User: Which surface of the target does the binder cover? The target is a DUF7674 domain-containing protein from Bacillales: MDYNNVVQKMLKVIPEVTPLYEKELEWWDEILPHIVFGDVVNPYIIRLLREGNDEQIAKNVFNFLEEMAICSDEKVHEILAVTVLEQLGDDPTILEEARRYMGNETKKISDEVEKGWGR

The starting minibinder is: KKKKKEEKLFRFFARKLIRALERALGQEGNGGSNLSPDEIQDYMDELDEILSSPEITAESFDRMKRIAESLGGSHRSVTYAARLADEFLEALQ

This is the structural model for those sequences.
Amino acid sequence: MDYNNVVQKMLKVIPEVTPLYEKELEWWDEILPHIVFGDVVNPYIIRLLREGNDEQIAKNVFNFLEEMAICSDEKVHEILAVTVLEQLGDDPTILEEARRYMGNETKKISDEVEKGWGR
Amino acid sequence: KKKKKEEKLFRFFARKLIRALERALGQEGNGGSNLSPDEIQDYMDELDEILSSPEITAESFDRMKRIAESLGGSHRSVTYAARLADEFLEALQ
Repeated sequence: MDYNNVVQKMLKVIPEVTPLYEKELEWWDEILPHIVFGDVVNPYIIRLLREGNDEQIAKNVFNFLEEMAICSDEKVHEILAVTVLEQLGDDPTILEEARRYMGNETKKISDEVEKGWGR
Repeated sequence: KKKKKEEKLFRFFARKLIRALERALGQEGNGGSNLSPDEIQDYMDELDEILSSPEITAESFDRMKRIAESLGGSHRSVTYAARLADEFLEALQ
């Protein structure tokens, strides 16, 4: 996993967002991973956690986030911290639910993100 | 095209600025910020104006960078978003 393939790999985990991703591509020759995660992936994750009706998909998503946390690509780590985990922390109820699915390395990064925002 | 890419990056940056300003407003006496509540509200109003505009320009980006500087660089996420937008704009030259 690396910065160049992380978006395509995530789309395989949650193929339901592909139509929305393709709409974003109408505006871009190449869309930045931060925009895909921020505008396409994050709203799906938040809705998944808020509704709570598909645990297996949530497990698959957070297993992928753990792969992002352990990979060697610093740019992938920035997406996870600056875009994904930052937004999940905006709502304490969502963050509490998300932490139930987080792996150990994802939790460490989430703790750092929350500390940085004083939350 | 180019304008759409810039607009998405500027909105990404603006959302981080709004998050930082909302935290500063809610945390009275923010140790990393020397902004008064009135200054914070003025910056939030300015960002709303930028985001409501049909076109986000290089001048809008310069205004957003000045807001980030006024926050004192205490938010890594804000600094990162500003750098990402700068690098992207340079690549489009």

Expert: Binder helices 1 and 4 cover a largely hydrophobic strip running from the target's W28, L32, H34 and I35 past V82 to W117, bordered by acidic D39, E78, E86 and D90. All structures and binding effects here are computed predictions, not measurements. Replaced residues belong to the binder and their partners to the target. Each candidate is compared with the template, the best design so far.

User: What do R23Q and S77M do? R23 lies against W117 and R119 and hydrogen-bonds to the W117 and G118 backbone; S77 hydrogen-bonds to E86.

Expert: Predicted binding is much weaker, with no reliable placement of the binder. Losing either polar anchor could be responsible.

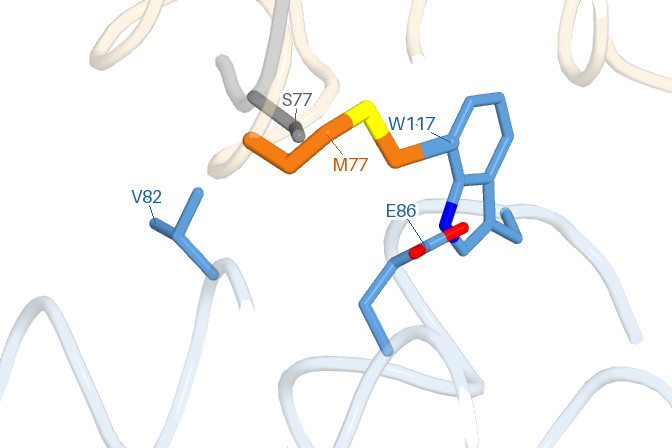
S77M near target V82, E86 and W117, with the old side chain gray, the new orange and target residues blue. Dashes in these pictures mark polar contacts in a single prediction; a bond that most other predictions lack is treated as absent in the text.

User: And R19F with A20R? R19 forms salt bridges with E86 and D90, and both positions touch W117.

Expert: Predicted binding is essentially unchanged, so the template stays. The binder shifts and F19 has no lasting partner, but R20 takes over the salt bridges and touches W117. This acidic patch apparently accepts an arginine from either position.

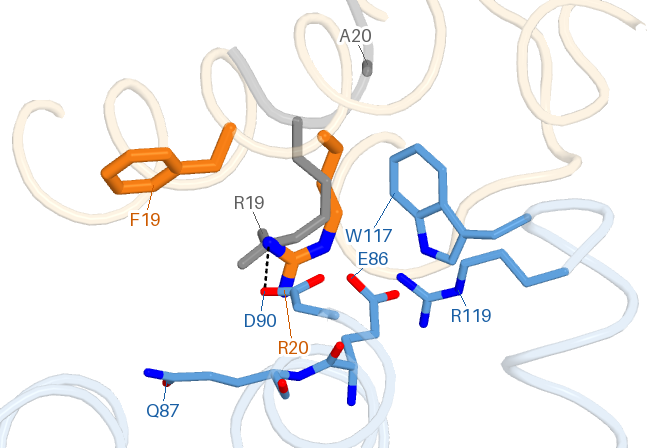
R19F and A20R near target E86, D90 and W117.

User: What about F12S and R15H? F12 rests on H34 and I35, while R15 pairs with D39.

Expert: The pair is predicted to weaken binding sharply, leaving the binder's position uncertain. Serine cannot match a ring's coverage, and mostly neutral histidine is a poor salt-bridge partner; either may matter.

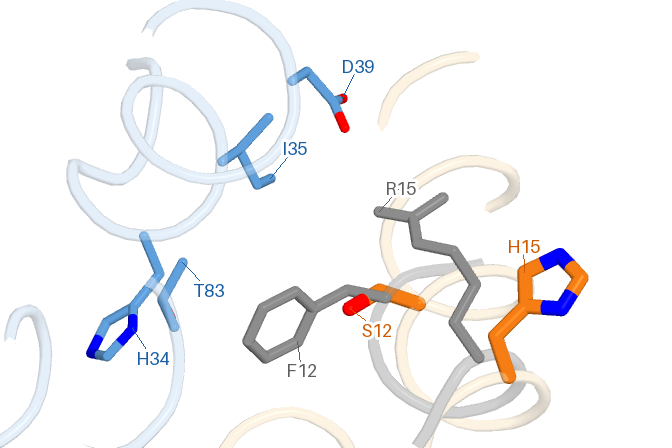
F12S and R15H near target H34, I35 and D39.

User: Suppose K8T, F12Y and R23M come together. K8 pairs with E24 and D39 and touches W28 and I35; F12 and R23 sit as before.

Expert: That candidate is inferior by the score and has no dependable pose. It removes positive charge facing an acidic target, a possible but unisolated cause.

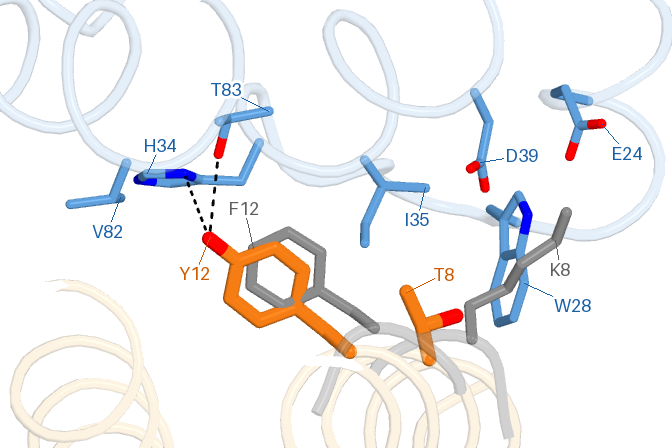
K8T and F12Y near target E24, W28, H34, I35 and D39.

User: How about K16G, H75F and Y80F? K16 holds E86 and the V82 backbone, H75 touches W117, and Y80 hydrogen-bonds to H34 while covering E78 and V82.

Expert: Predicted binding is far weaker, and no pose is trustworthy. Glycine removes a salt bridge and tends to loosen helices, so K16G is a plausible suspect.

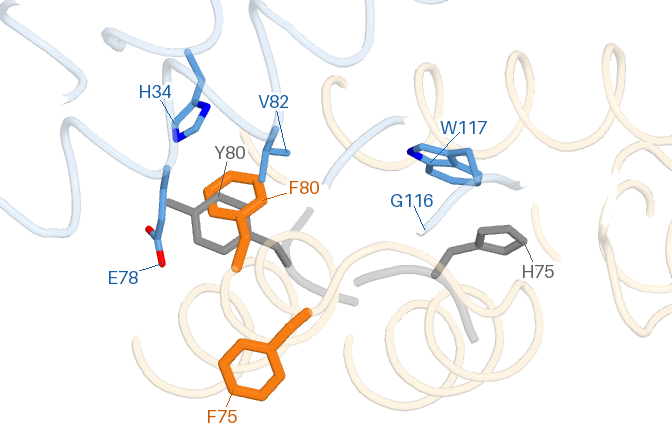
Y80F and H75F near target H34, E78, V82 and W117.

User: Next are S60D and H75E. S60, on helix 3, has no regular partner; H75 leans on W117.

Expert: The score hardly moves, and the template stands. D60 stays off the interface and E75 still touches W117, suggesting that this contact does not require histidine.

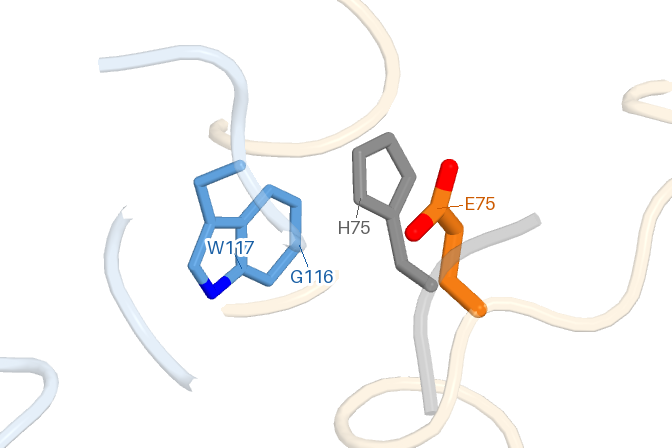
H75E beside target G116 and W117.

User: What happens with K8Y and T79R? K8 has its salt bridges to E24 and D39, and T79 makes no sustained contact.

Expert: They are predicted to strengthen binding, and both enter the template. Y8 covers W28, H34 and I35, while the binder's F12 leaves H34 and I35 and its K2 reaches the W28 region. A broad ring may suit this patch better than lysine. R79 finds no steady partner, though its contribution cannot be excluded.

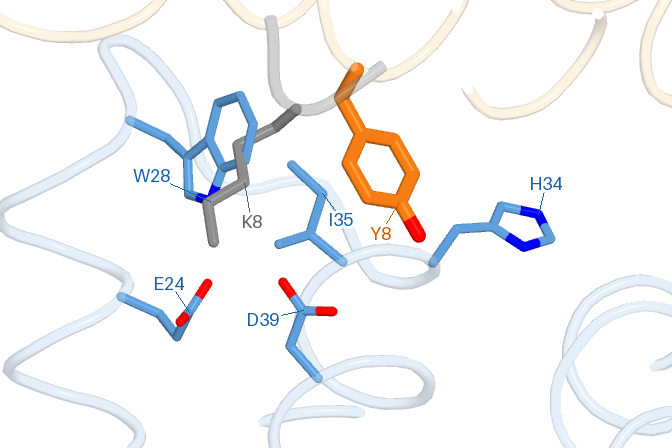
K8Y among target E24, W28, H34, I35 and D39.

User: Consider L9Y, R23I and H75L. L9 touches L32, R23 bonds to the W117 and G118 backbone, and H75 meets W117.

Expert: Predicted binding is weaker. Y9 keeps L32, I23 touches W117, and L75 touches G116 and W117. Isoleucine's side chain cannot donate arginine's hydrogen bonds, which may explain the drop.

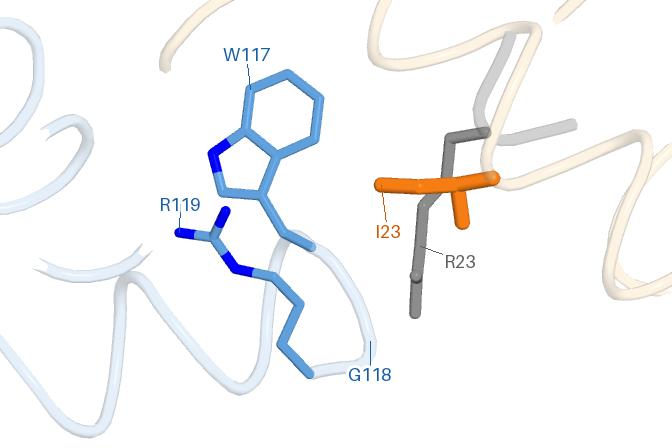
R23I beside target W117, G118 and R119.

User: And Y8K, R19K and S77F? Y8 covers W28, H34 and I35; R19 engages E86, D90 and W117; S77 bonds to E86 beside V82 and W117.

Expert: This candidate is greatly inferior by the score, and the binder shifts. K8 regains E24 but loses H34, K19 keeps the salt bridges without W117, and F77 touches V82 and W117 without bonding to E86. Lost packing at positions 8 and 19 may contribute.

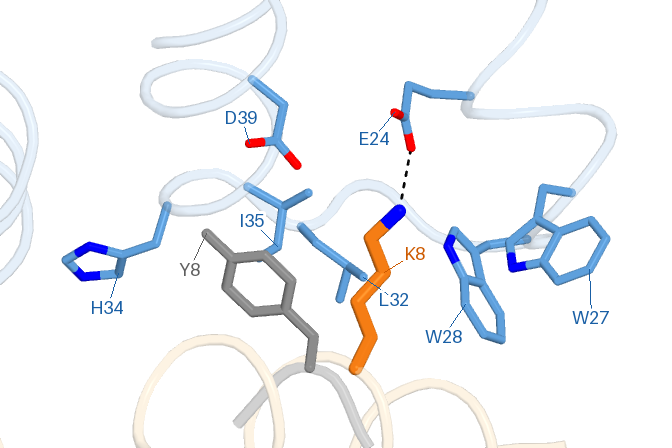
Y8K near target E24, W28, L32, H34 and I35.

User: What if S77F accompanies K5E? S77 still bonds to E86. K5 pairs with E30, touches L32 and bonds to D29 through its backbone.

Expert: The combination is predicted to weaken binding severely, with no convincing pose. Glutamate beside an acidic loop might be repelled in this arrangement, but the two effects cannot be separated.

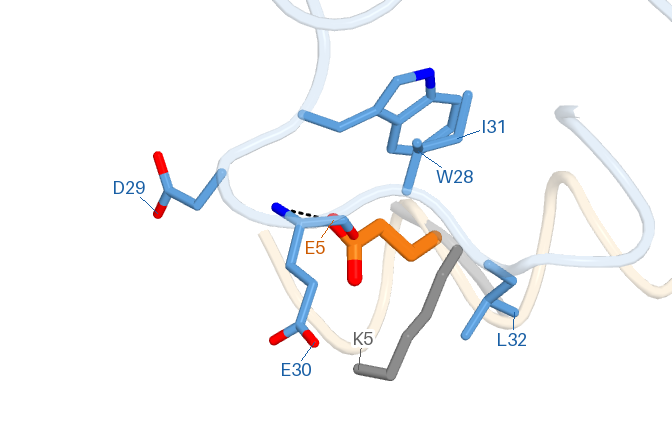
K5E beside target D29, E30 and L32.

User: How do K2A, Y8M and R76E fare? K2 lies along E26 through D29, Y8 covers its usual patch, and R76 pairs with E78.

Expert: Predicted binding is weaker, in a shifted pose. A2 loses the loop, M8 touches W28, I31, L32 and I35 but not H34, and E76 faces E78 with like charge. Any of these could be costly.

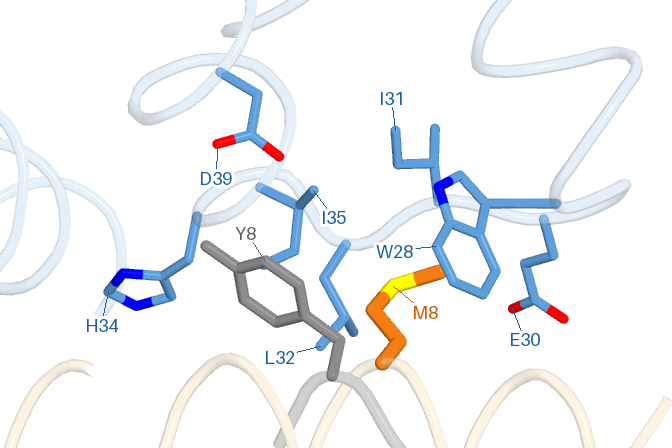
Y8M among target W28, I31, L32, H34 and I35.

User: Take K3W, K16S and R19H. K3 touches W27 and W28 and makes backbone bonds to W27 and D29; K16 and R19 both pair with E86.

Expert: The result is far inferior by the score, without a well-defined pose. Stripping positive charge from opposite E86 and D90 is a likely contributor.

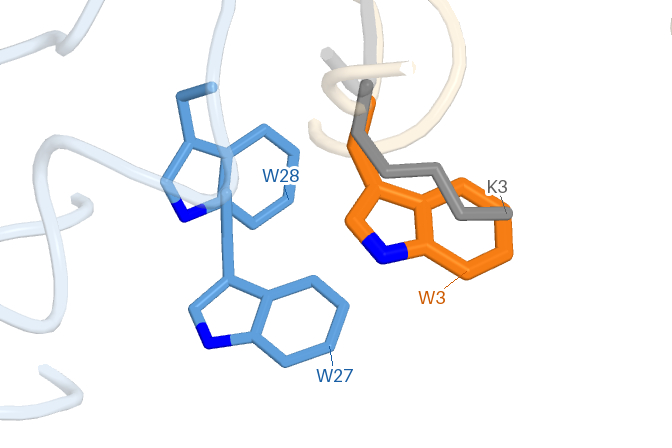
K3W beside target W27 and W28.

User: What of G73A, S77F and R83D? G73, in a loop, has no steady partner, S77 bonds to E86 near V82 and W117, and R83 only grazes E78.

Expert: Predicted binding is stronger, and the whole set joins the template. F77 nestles among A81, V82, E86, V113 and W117, while A73 and D83 make no lasting contacts. Filling this mostly hydrophobic hollow plausibly helps, but S77F also appears in two much poorer candidates, so its companions evidently matter.

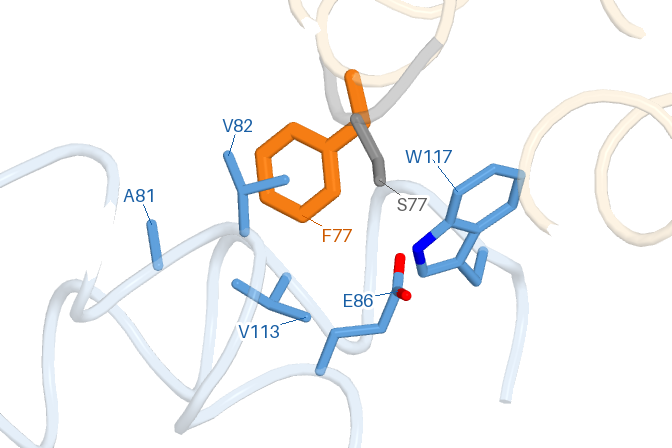
S77F among target A81, V82, E86, V113 and W117.

User: And Y8F with L84F? Y8 now hydrogen-bonds to the H34 backbone besides covering its patch, and L84 touches H34.

Expert: These are predicted to weaken binding drastically, and the binder cannot be placed with confidence. The missing hydroxyl may matter, or the larger F84 may crowd H34.

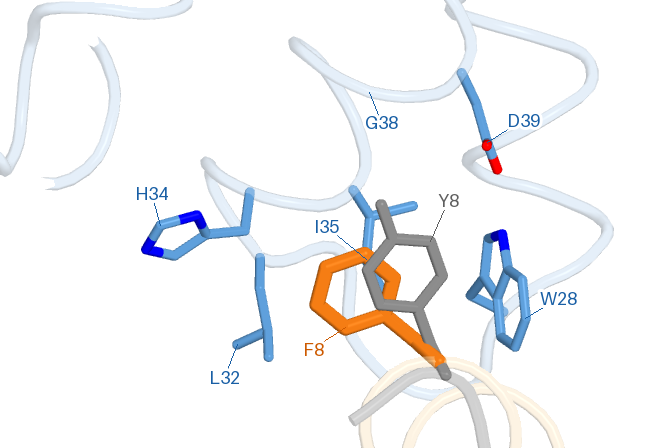
Y8F laid onto the template's pose, near target W28, H34 and I35.

User: What about K5E, S74A and R76Y? K5 pairs with D29 and E30, S74 has no regular contact, and R76 pairs with E78.

Expert: Predicted binding is much weaker. E5 touches W28 and I35, A74 stays unengaged, and Y76 hydrogen-bonds to E78. The binder's K2 and K3 also lose loop contacts, so the surrendered salt bridges seem to go uncompensated.

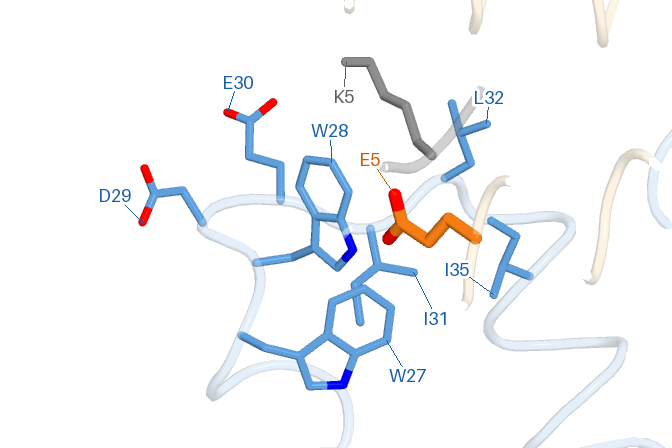
K5E near target W28, D29, E30 and I35.

User: And K5E and R76Y with Y80F? K5 and R76 have those same salt bridges; Y80 bonds to H34 and covers E78 and V82.

Expert: This candidate is superior by the score and becomes the template. The binder shifts: E5 lies against W28, E30, L32 and I35 and bonds to the D29 and E30 backbone, despite D29's like charge. Y76 reaches H77, A81, I109 and E112, and F80 keeps its packing without the hydrogen bond. The previous candidate differs only at positions 74 and 80, so dropping the hydroxyl, keeping S74, or both may permit this fit.

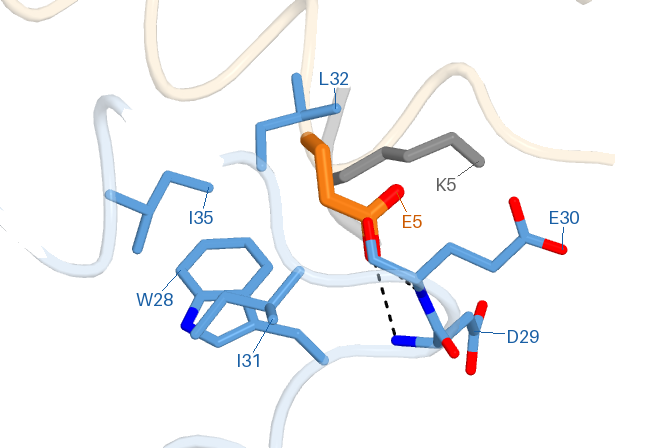
K5E among target W28, D29, E30, L32 and I35.

User: Which design is best overall?

Expert: That last one, carrying K5E, K8Y, G73A, R76Y, S77F, T79R, Y80F and R83D. Its modelled interface is confident, and predicted binding is far stronger than at the start: KKKKEEEYLFRFFARKLIRALERALGQEGNGGSNLSPDEIQDYMDELDEILSSPEITAESFDRMKRIAESLGASHYFVRFAADLADEFLEALQ

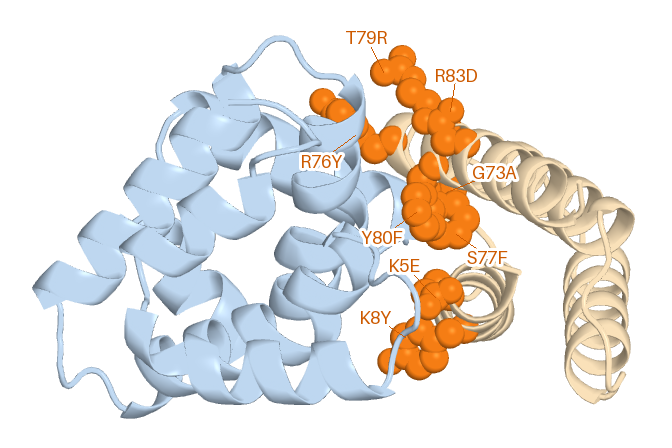
The final complex, target pale blue and binder pale orange, with changed side chains as orange spheres.

User: So what does this target want from a binder?

Expert: The predictions favor aromatic and hydrophobic coverage with polar anchors around it, though no replacement appears alone. On helix 1, they favor tyrosine at 8, covering target W28 and I35 with its hydroxyl now bonded to D39, and hydrophobic L9 and F13 against the target's L32 to I35 stretch and V82. Binder K16 supplies positive charge to target E86 and D90, and binder R23 donates a hydrogen bond to the W117 backbone.

On helix 4, they favor rings together at 76, 77 and 80, against target A81 and I109, V82 and W117, and H34, respectively.

They disfavor combinations that remove the positive charge facing E86, replace Y8, or take arginine from 23. Glutamate at 5 and the helix 4 rings also occur in poor candidates, so avoid treating them as independent gains.